Swapping side chains on a minibinder against huntingtin

The target is huntingtin, represented by this segment: KKEGPANKKERISYCQTIAETIISSNSFRNSSDFPKFLGIAVETFLLCCDDTEADVRMVADECLNKVIKALMDTHVARLQLELYKEIKKNGA

The starting minibinder: SNQILEQLQDFQVILLIAQADEELFKKFGTMSREEIMAFIRRKIAGDERARRILEKLLSMSGEELLAVGKGESPASEELKELIRVLKQ

Computed backbone of the complex, before any changes:
């Protein structure tokens, strides 16, 4: 029932599966509704970064960084697509 | 005080629902985690089966919930029933 080491593996697993769910879904990350949902995810990972167990804090930091990187990669891809649209529009 | 495990469990279930239904995904995107859970609990308050389904999902591991989301779990049909109730 304690939050310390008693369910540490579960807390780690949830962090990892939450991050995996977000990272694996382009439709999630590309939706105009995602920014608010991302806020919830970041809040959740930041709570885990204050966990009493060092292993949980380390995994939460990893998960947060992975999600941020995936979002940044999506941003670059989106920009490339918009540039390609402008080239196509003009390249006749 | 806030329990980190409970918040992780809540959010994993929220993600599961949002992955499965675009309408609820859009709705949840305007709400805090606490507001989403309050909405879910209000919608299922009069439905004993839906309440049992929610509590079951909240007790499942992250790996089990991933399987539910893929349609690879007996609970995948129960998730569909929960979503039906939430959309009423």
């Amino acid at each position: 029932k304690k939050e310390g080491p008693a369910n540490k593996k579960e807390r780690i697993s949830y962090c990892q599966t939450i991050a995996e769910t977000i990272i694996s879904s382009n439709s999630f990350r590309n939706s105009s509704d995602f920014p608010k949902f991302l806020g919830i995810a970041v809040e959740t990972f930041l709570l885990c970064c204050d966990d009493t167990e060092a292993d949980v804090r380390m995994v939460a930091d990893e998960c947060l960084n992975k999600v941020i990187k995936a979002l940044m990669d999506t941003h670059v891809a989106r920009l490339q697509l918009e540039l390609y649209k402008e080239i196509k529009k003009n390249g006749a | 005080s806030n329990q980190i495990l409970e918040q992780l469990q809540d959010f994993q279930v929220i993600l599961l629902i949002a992955q499965a239904d675009e309408e609820l995904f859009k709705k949840f995107g305007t709400m805090s985690r606490e507001e989403i859970m309050a909405f879910i609990r209000r919608k299922i308050a009069g439905d004993e089966r839906a309440r049992r389904i929610l509590e079951k999902l909240l007790s499942m591991s992250g790996e089990e919930l991933l399987a539910v989301g893929k349609g690879e779990s007996p609970a995948s049909e129960e998730l569909k029933e929960l979503i039906r109730v939430l959309k009423q």

Nothing here has been measured at the bench: all structures and all changes in binding are computed predictions.

1. The first trial swaps the binder's isoleucine 4 to phenylalanine. Ile4, in helix 1, rests against the target's Asp51. The variant is a much poorer predicted binder than the starting design, which remains the parent, the design that swaps are made on. No reliable bound arrangement emerges, so contacts cannot explain the loss, though a large ring may fit badly beside that carboxylate.

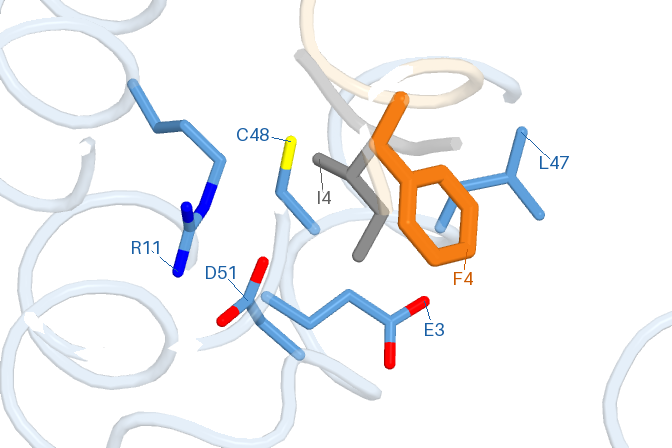
Isoleucine 4 (old side chain, gray) to phenylalanine (new, orange), with the target's Arg11, Cys48 and Asp51 in blue. Throughout, dashed lines are the polar contacts of just the one model drawn; the text follows the consensus of the predictions, so the two can differ.

2. Two helix 1 swaps come together, aspartate 10 to glutamate and glutamine 12 to arginine. Asp10 has no lasting target contact, while Gln12 lies against the target's Tyr14 and hydrogen bonds to its Thr17. The pair makes a far poorer predicted binder and is dropped. Its placement on the target is uncertain. Long, charged arginine may not fit at position 12, but neither swap is tested alone.

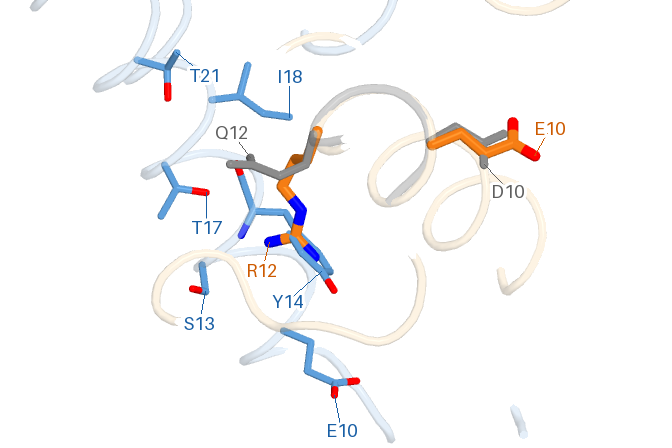
Aspartate 10 to glutamate and glutamine 12 to arginine, overlaid on the parent's pose near the target's Tyr14 and Thr17.

3. This trial changes leucine 15 to tyrosine in helix 1, where the leucine nestles among the target's Ile18, Thr21, Phe28 and Phe37. A much poorer predicted binder results, and the parent stays. No convincing complex forms. Tyrosine probably overfills this mostly nonpolar patch or buries its hydroxyl without a partner.

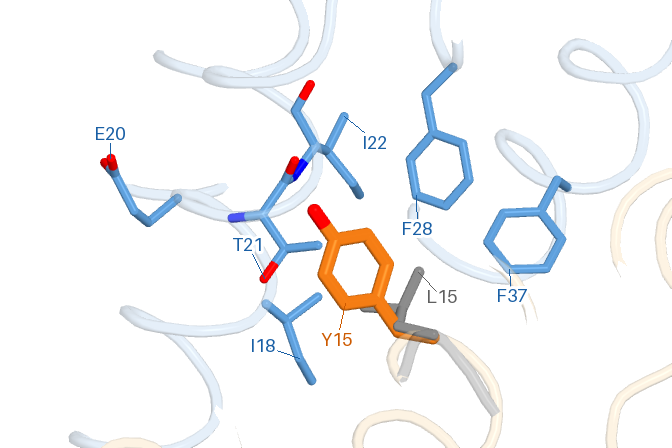
Leucine 15 to tyrosine, overlaid on the parent's pose among the target's Ile18, Thr21, Phe28 and Phe37.

4. Helix 1 takes glutamine 7 to proline and isoleucine 14 to phenylalanine. Gln7 grazes the target's Leu47, and Ile14 leans on its Phe37. The variant is a poorer predicted binder and is set aside. Pro7 settles against Leu47 and the binder's Ile4 reaches the target's Cys48, but Phe14 only skims Phe37. Either that looser contact or proline's tendency to disrupt helices could be responsible.

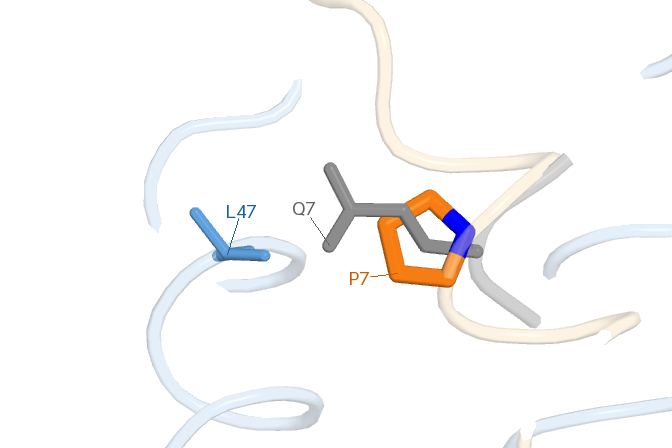
Glutamine 7 to proline, beside the target's Leu47.

5. In helix 2, the swap is phenylalanine 25 to isoleucine. The ring touches the target's Phe28, Ser31 and Phe37. This is a much better predicted binder, and it becomes the parent. Ile25 keeps both aromatic neighbours and trades Ser31 for the target's Asp33. Elsewhere, binder Leu5 meets target Glu10, and binder Gln12 gains hydrogen bonds to the target's Thr21 and Ile18 backbone. A smaller hydrophobic side chain may let helix 1 seat more snugly.

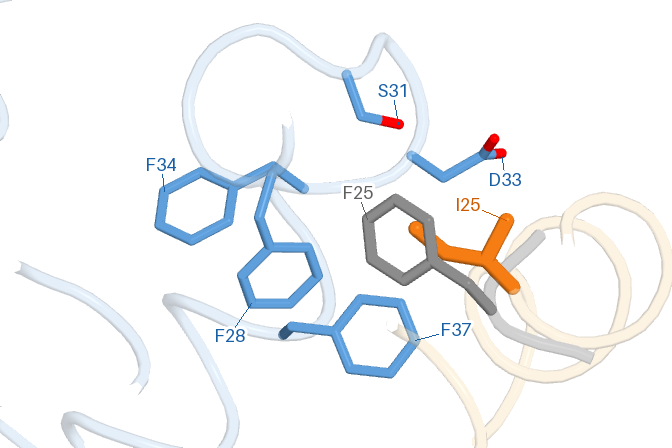
Phenylalanine 25 to isoleucine, with the target's Phe28, Ser31, Asp33 and Phe37.

6. Also in helix 2 comes glycine 29 to tryptophan. Gly29 brushes the target's Asp33, Lys36 and Phe37. Compared with the Ile25 parent, the variant is a far poorer predicted binder and is discarded. It cannot be placed with confidence, plausibly because a gap that suits glycine has no room for an indole ring.

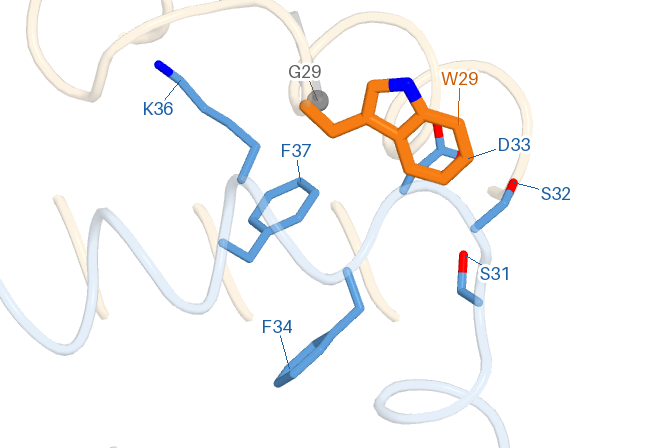
Glycine 29 to tryptophan, overlaid on the parent's pose near the target's Asp33, Lys36 and Phe37.

7. This trial pairs glutamine 12 to tyrosine with glycine 62 to leucine. Gln12 hydrogen bonds to the target's Thr17, Thr21 and Ile18 backbone, while Gly62, in helix 5, just reaches its Tyr14 and Thr17. The result is a much poorer predicted binder, so neither swap is kept. No dependable pose is found. Both swaps add bulk against the same target helix, and either could hold the surfaces apart.

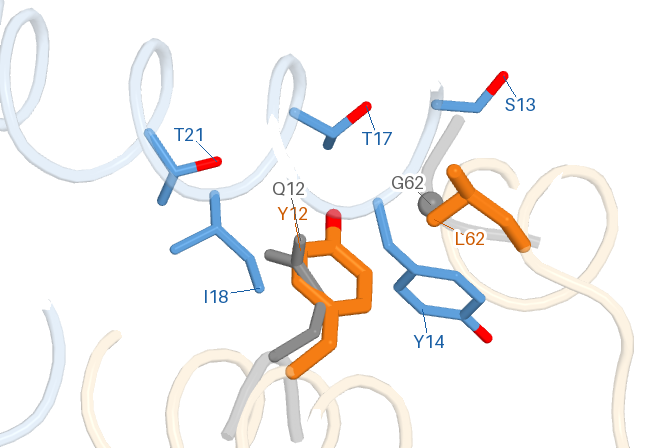
Glutamine 12 to tyrosine and glycine 62 to leucine, facing the target's Tyr14, Thr17, Ile18 and Thr21.

8. The swap is phenylalanine 11 to leucine, where helix 1 presses a ring against the target's Ile18, Ile40 and Ala41. Leucine gives a poorer predicted binder, and Phe11 stays. Leu11 keeps those neighbours and adds the target's Thr44, but the binder's Leu5 and Gln12 lose the contacts gained in trial 5. The ring may fill this hydrophobic hollow in a way that positions the rest of the helix.

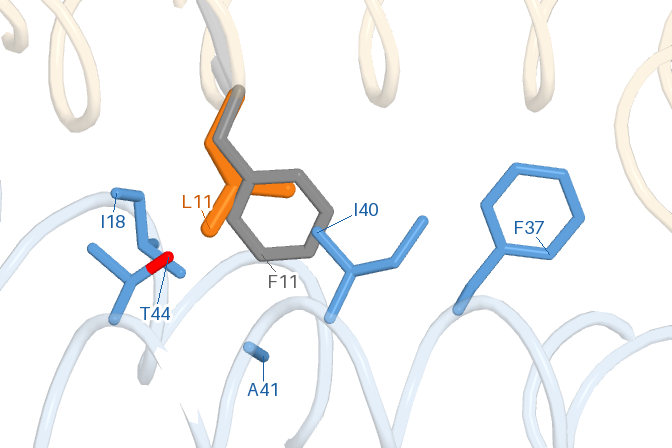
Phenylalanine 11 to leucine, among the target's Ile18, Ile40, Ala41 and Thr44.

9. Helix 5 receives leucine 66 to glutamine. Leu66 sits against the target's Thr17. The variant proves a far poorer predicted binder and is dropped. Gln66 still touches Thr17, yet the same Leu5 and Gln12 contacts disappear from the binder. A polar amide is probably a weak substitute for leucine against threonine's methyl group, even when it reaches the same neighbour.

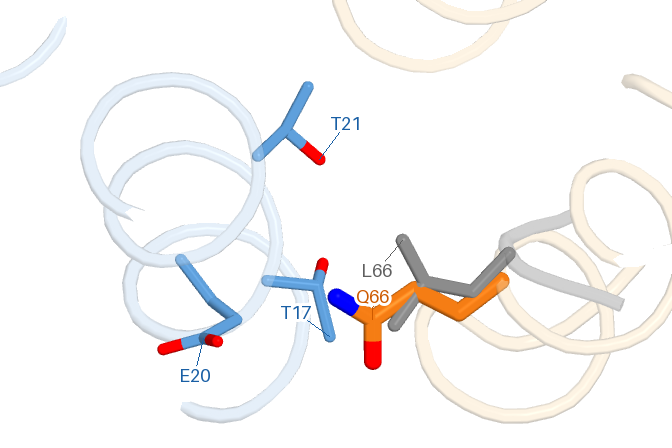
Leucine 66 to glutamine, near the target's Thr17, Glu20 and Thr21.

10. Here the swaps are glutamine 7 to methionine and serine 59 to aspartate. Gln7 has only a glancing contact with the target's Leu47, and Ser59, in helix 4, has no consistent one. Together they yield a much poorer predicted binder, leaving the parent unchanged. The complex is too uncertain to reveal a cause or to separate the two swaps.

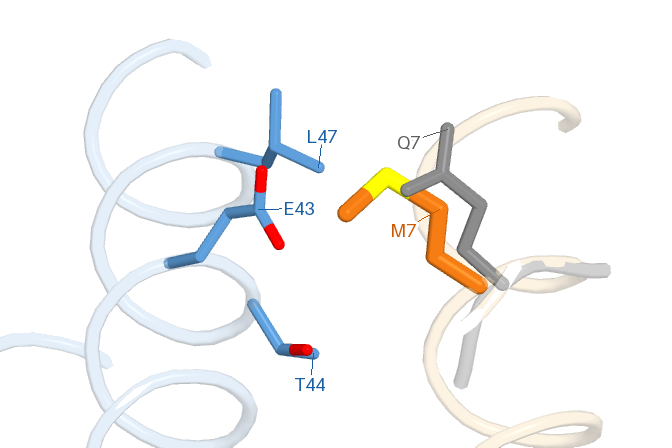
Glutamine 7 to methionine, overlaid on the parent's pose beside the target's Glu43, Thr44 and Leu47.

11. Helix 1 takes glutamine 12 to alanine and glutamine 19 to isoleucine. Gln12 holds its hydrogen bonds to the target's Thr17, Thr21 and Ile18 backbone, and Gln19 touches the target's Phe28. The variant is a better predicted binder, and both swaps join the parent. Ala12 only grazes the target's Tyr14 and Ile18, while Ile19 covers its Thr21 and Phe28. The backbone of binder Gly62 now hydrogen bonds to target Ser13 and Thr17, although binder Ile14 and Ile25 leave target Phe37, and binder Leu15 leaves Thr21. Alanine may let helix 5 approach, and isoleucine may improve nonpolar packing, but their shares are unknown.

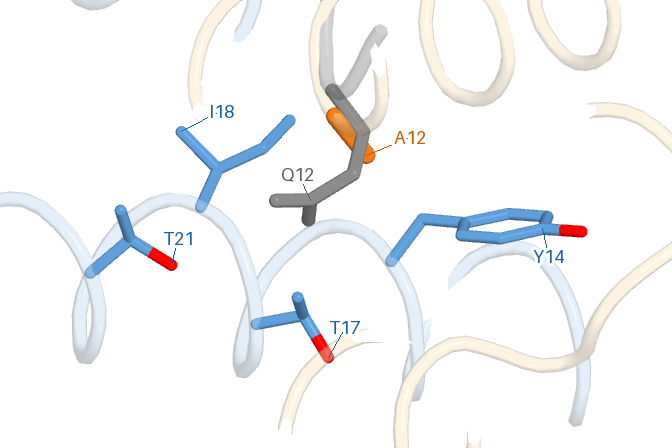
Glutamine 12 to alanine, opposite the target's Tyr14, Thr17, Ile18 and Thr21.

12. This trial changes leucine 8 to phenylalanine. From helix 1, Leu8 fits among the target's Arg11, Tyr14, Cys15, Thr44 and Cys48. A far poorer predicted binder comes out, so leucine is retained. Phe8 loses Arg11 and Cys15, and binder Arg33 parts from target Ile40, though binder Ile19 gains target Ser25. The rigid ring seems unable to enter the pocket as leucine does.

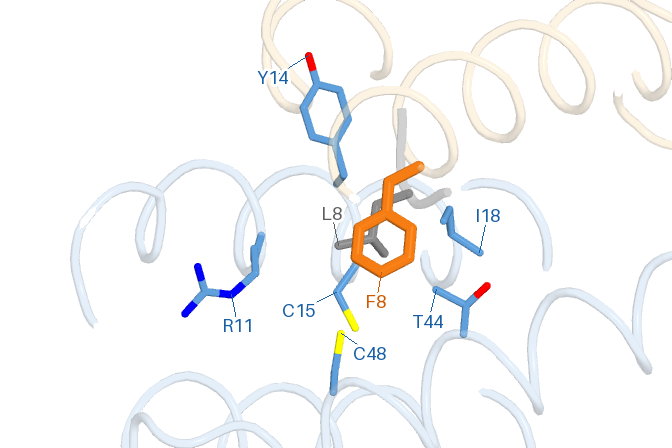
Leucine 8 to phenylalanine, with the target's Arg11, Tyr14, Cys15, Thr44 and Cys48.

13. Leucine 5 to asparagine accompanies phenylalanine 11 to serine in helix 1. Leu5 contacts the target's Asn7, Glu10, Arg11 and Tyr14, and Phe11 its Ile18, Phe37, Ile40 and Ala41. This variant is a much poorer predicted binder and is not kept. Asn5 retains only Arg11, Ser11 scarcely reaches the target, and binder Glu63 loses a hydrogen bond to target Ser13. Removing so much nonpolar surface is the likely cost, whichever swap matters more.

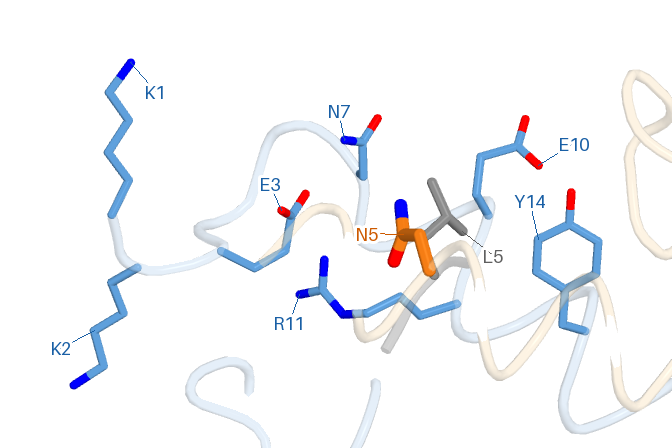
Leucine 5 to asparagine, near the target's Asn7, Glu10, Arg11 and Tyr14.

14. In helix 3, the binder's isoleucine 40 to valine trims a residue with no regular target contact. The variant is about as good a predicted binder as the parent, which stays. Val40 also lies off the interface, while the backbone of binder Ile4 gains a hydrogen bond to target Glu3. The fold apparently tolerates one carbon fewer here.

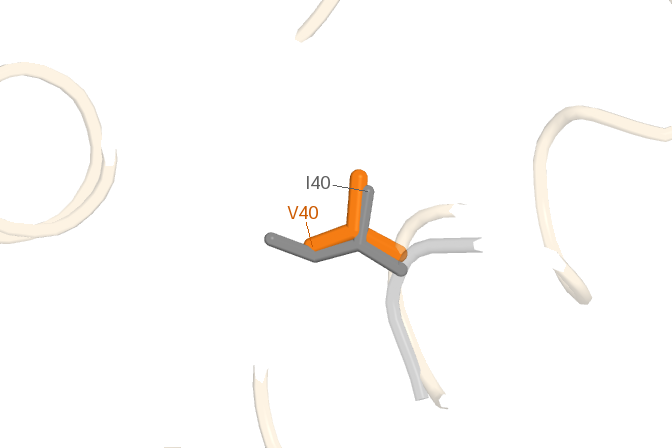
The binder's isoleucine 40 to valine, with no target residue close enough to draw.

15. The swaps are lysine 26 to glutamate and methionine 60 to arginine. Lys26, in helix 2, lightly touches the target's Asp33, and Met60, in a loop, hydrogen bonds through its backbone to the target's Tyr14. The result is neither a better nor a poorer predicted binder, and the parent stands. Both contacts persist. A backbone bond can survive a change of side chain, and the charge at position 26 seems to matter little.

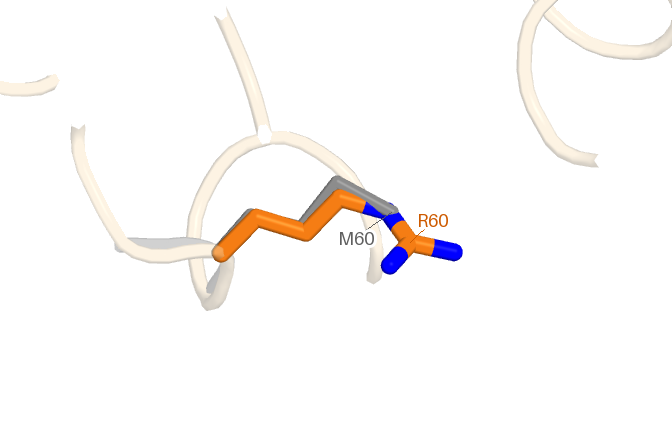
Methionine 60 to arginine, with no target residue within drawing range.

16. Helix 3 takes isoleucine 36 to serine. Ile36 makes no sustained contact with the target. Serine gives a better predicted binder and is carried forward. Ser36 has no such contact either, but binder Leu15 now meets target Phe37, the backbone of binder Glu63 bonds to target Ser13, and binder Arg33 leaves target Ile40. The effect is presumably indirect, perhaps a shift among the binder's helices.

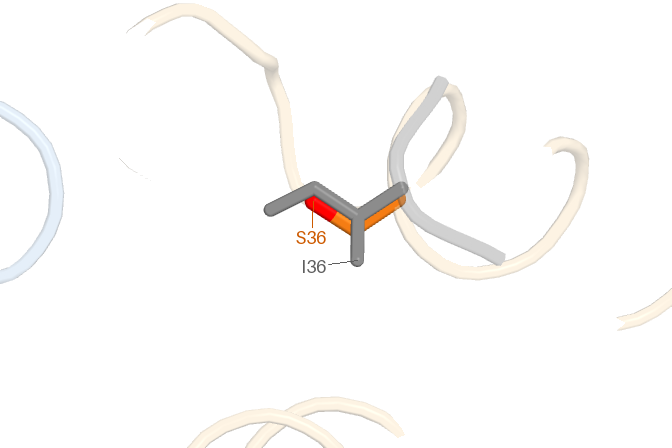
Isoleucine 36 to serine, with no target residue near enough to show.

17. This trial combines alanine 18 to valine in helix 1 with the binder's phenylalanine 28 to leucine in helix 2. Both old residues rest on the target's Phe37. The variant is a comparable predicted binder and is not adopted. Both new residues keep Phe37, and Val18 adds the target's Phe28. Growth at one position may offset shrinkage at the other.

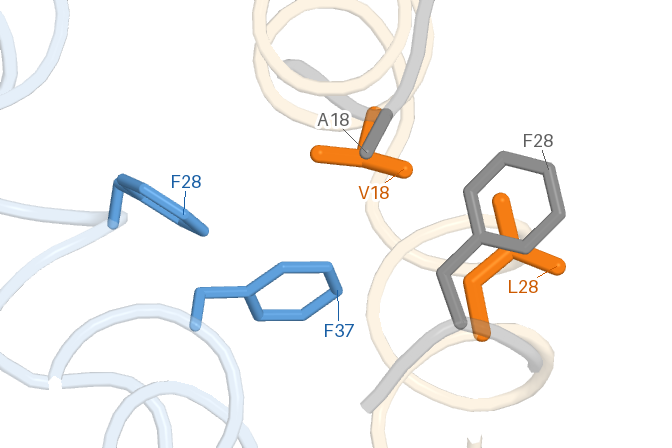
The binder's alanine 18 to valine and phenylalanine 28 to leucine, beside the target's Phe28 and Phe37.

18. Glutamate 6 to asparagine comes with isoleucine 25 to valine. Glu6, in helix 1, has no stable target partner, and Ile25 touches the target's Phe28. As a predicted binder the variant is roughly level with the parent, which is kept. Asn6 stays off the interface, Val25 touches the target's Phe28 and Phe37, and binder Glu63 loses its backbone bond to target Ser13. Position 25 appears to accept either branched side chain.

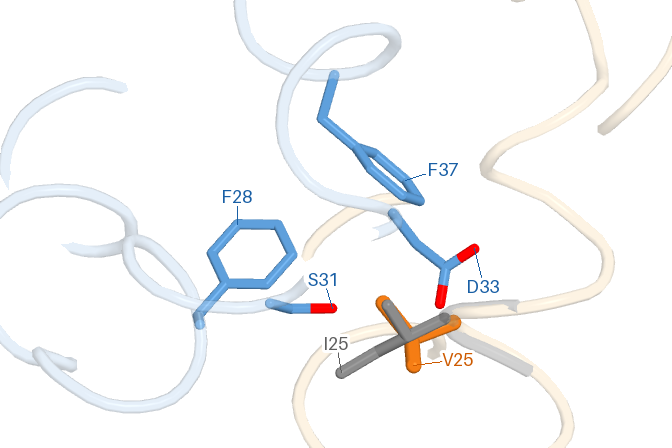
Isoleucine 25 to valine, with the target's Phe28, Ser31, Asp33 and Phe37.

The best design is the parent from trial 16, a much better predicted binder than the start, with a confidently modelled interface. It carries glutamine 12 to alanine, glutamine 19 to isoleucine, phenylalanine 25 to isoleucine and isoleucine 36 to serine.

Its sequence: SNQILEQLQDFAVILLIAIADEELIKKFGTMSREESMAFIRRKIAGDERARRILEKLLSMSGEELLAVGKGESPASEELKELIRVLKQ

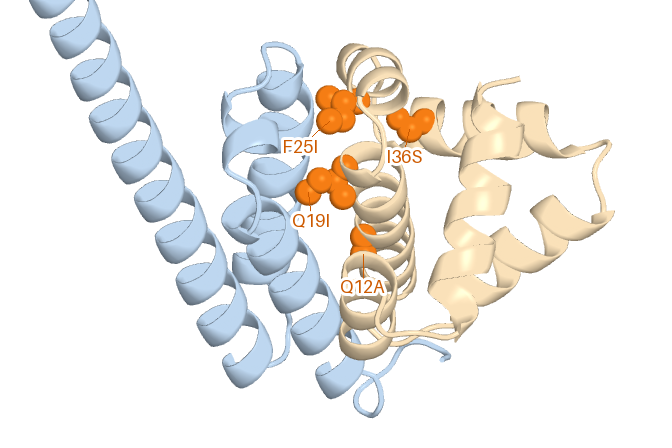
The whole final complex, with the target pale blue, the binder pale orange and the side chains that differ from the start as orange spheres.

Against this target, the predictions favor a closely fitted nonpolar face on binder helix 1. Leu5 and Leu8 gather around the target's Arg11 and Tyr14, while Phe11 and Leu15 cover its Ile18 and Phe37. Size matters in both directions: leucine is preferred to the rings tried at 8 and 15, but phenylalanine to leucine at 11. Near the target's Phe28, branched aliphatic residues are favored at binder positions 19 and 25.

The predictions also favor small residues at binder positions 12 and 62, nonpolar Leu66 against the target's Thr17 and, away from the interface, serine over isoleucine at 36. Hydrogen bonds to the target's Ser13, Tyr14 and Thr17 come from the binder's Gln9 and its backbone at 60, 62 and 63. The changes to avoid are aromatic bulk at binder positions 4, 8, 15 and 29 and a polar side chain at 66. Paired swaps argue, less certainly, against polar residues at 5 and 11, large ones at 12 and 62, and proline within helix 1.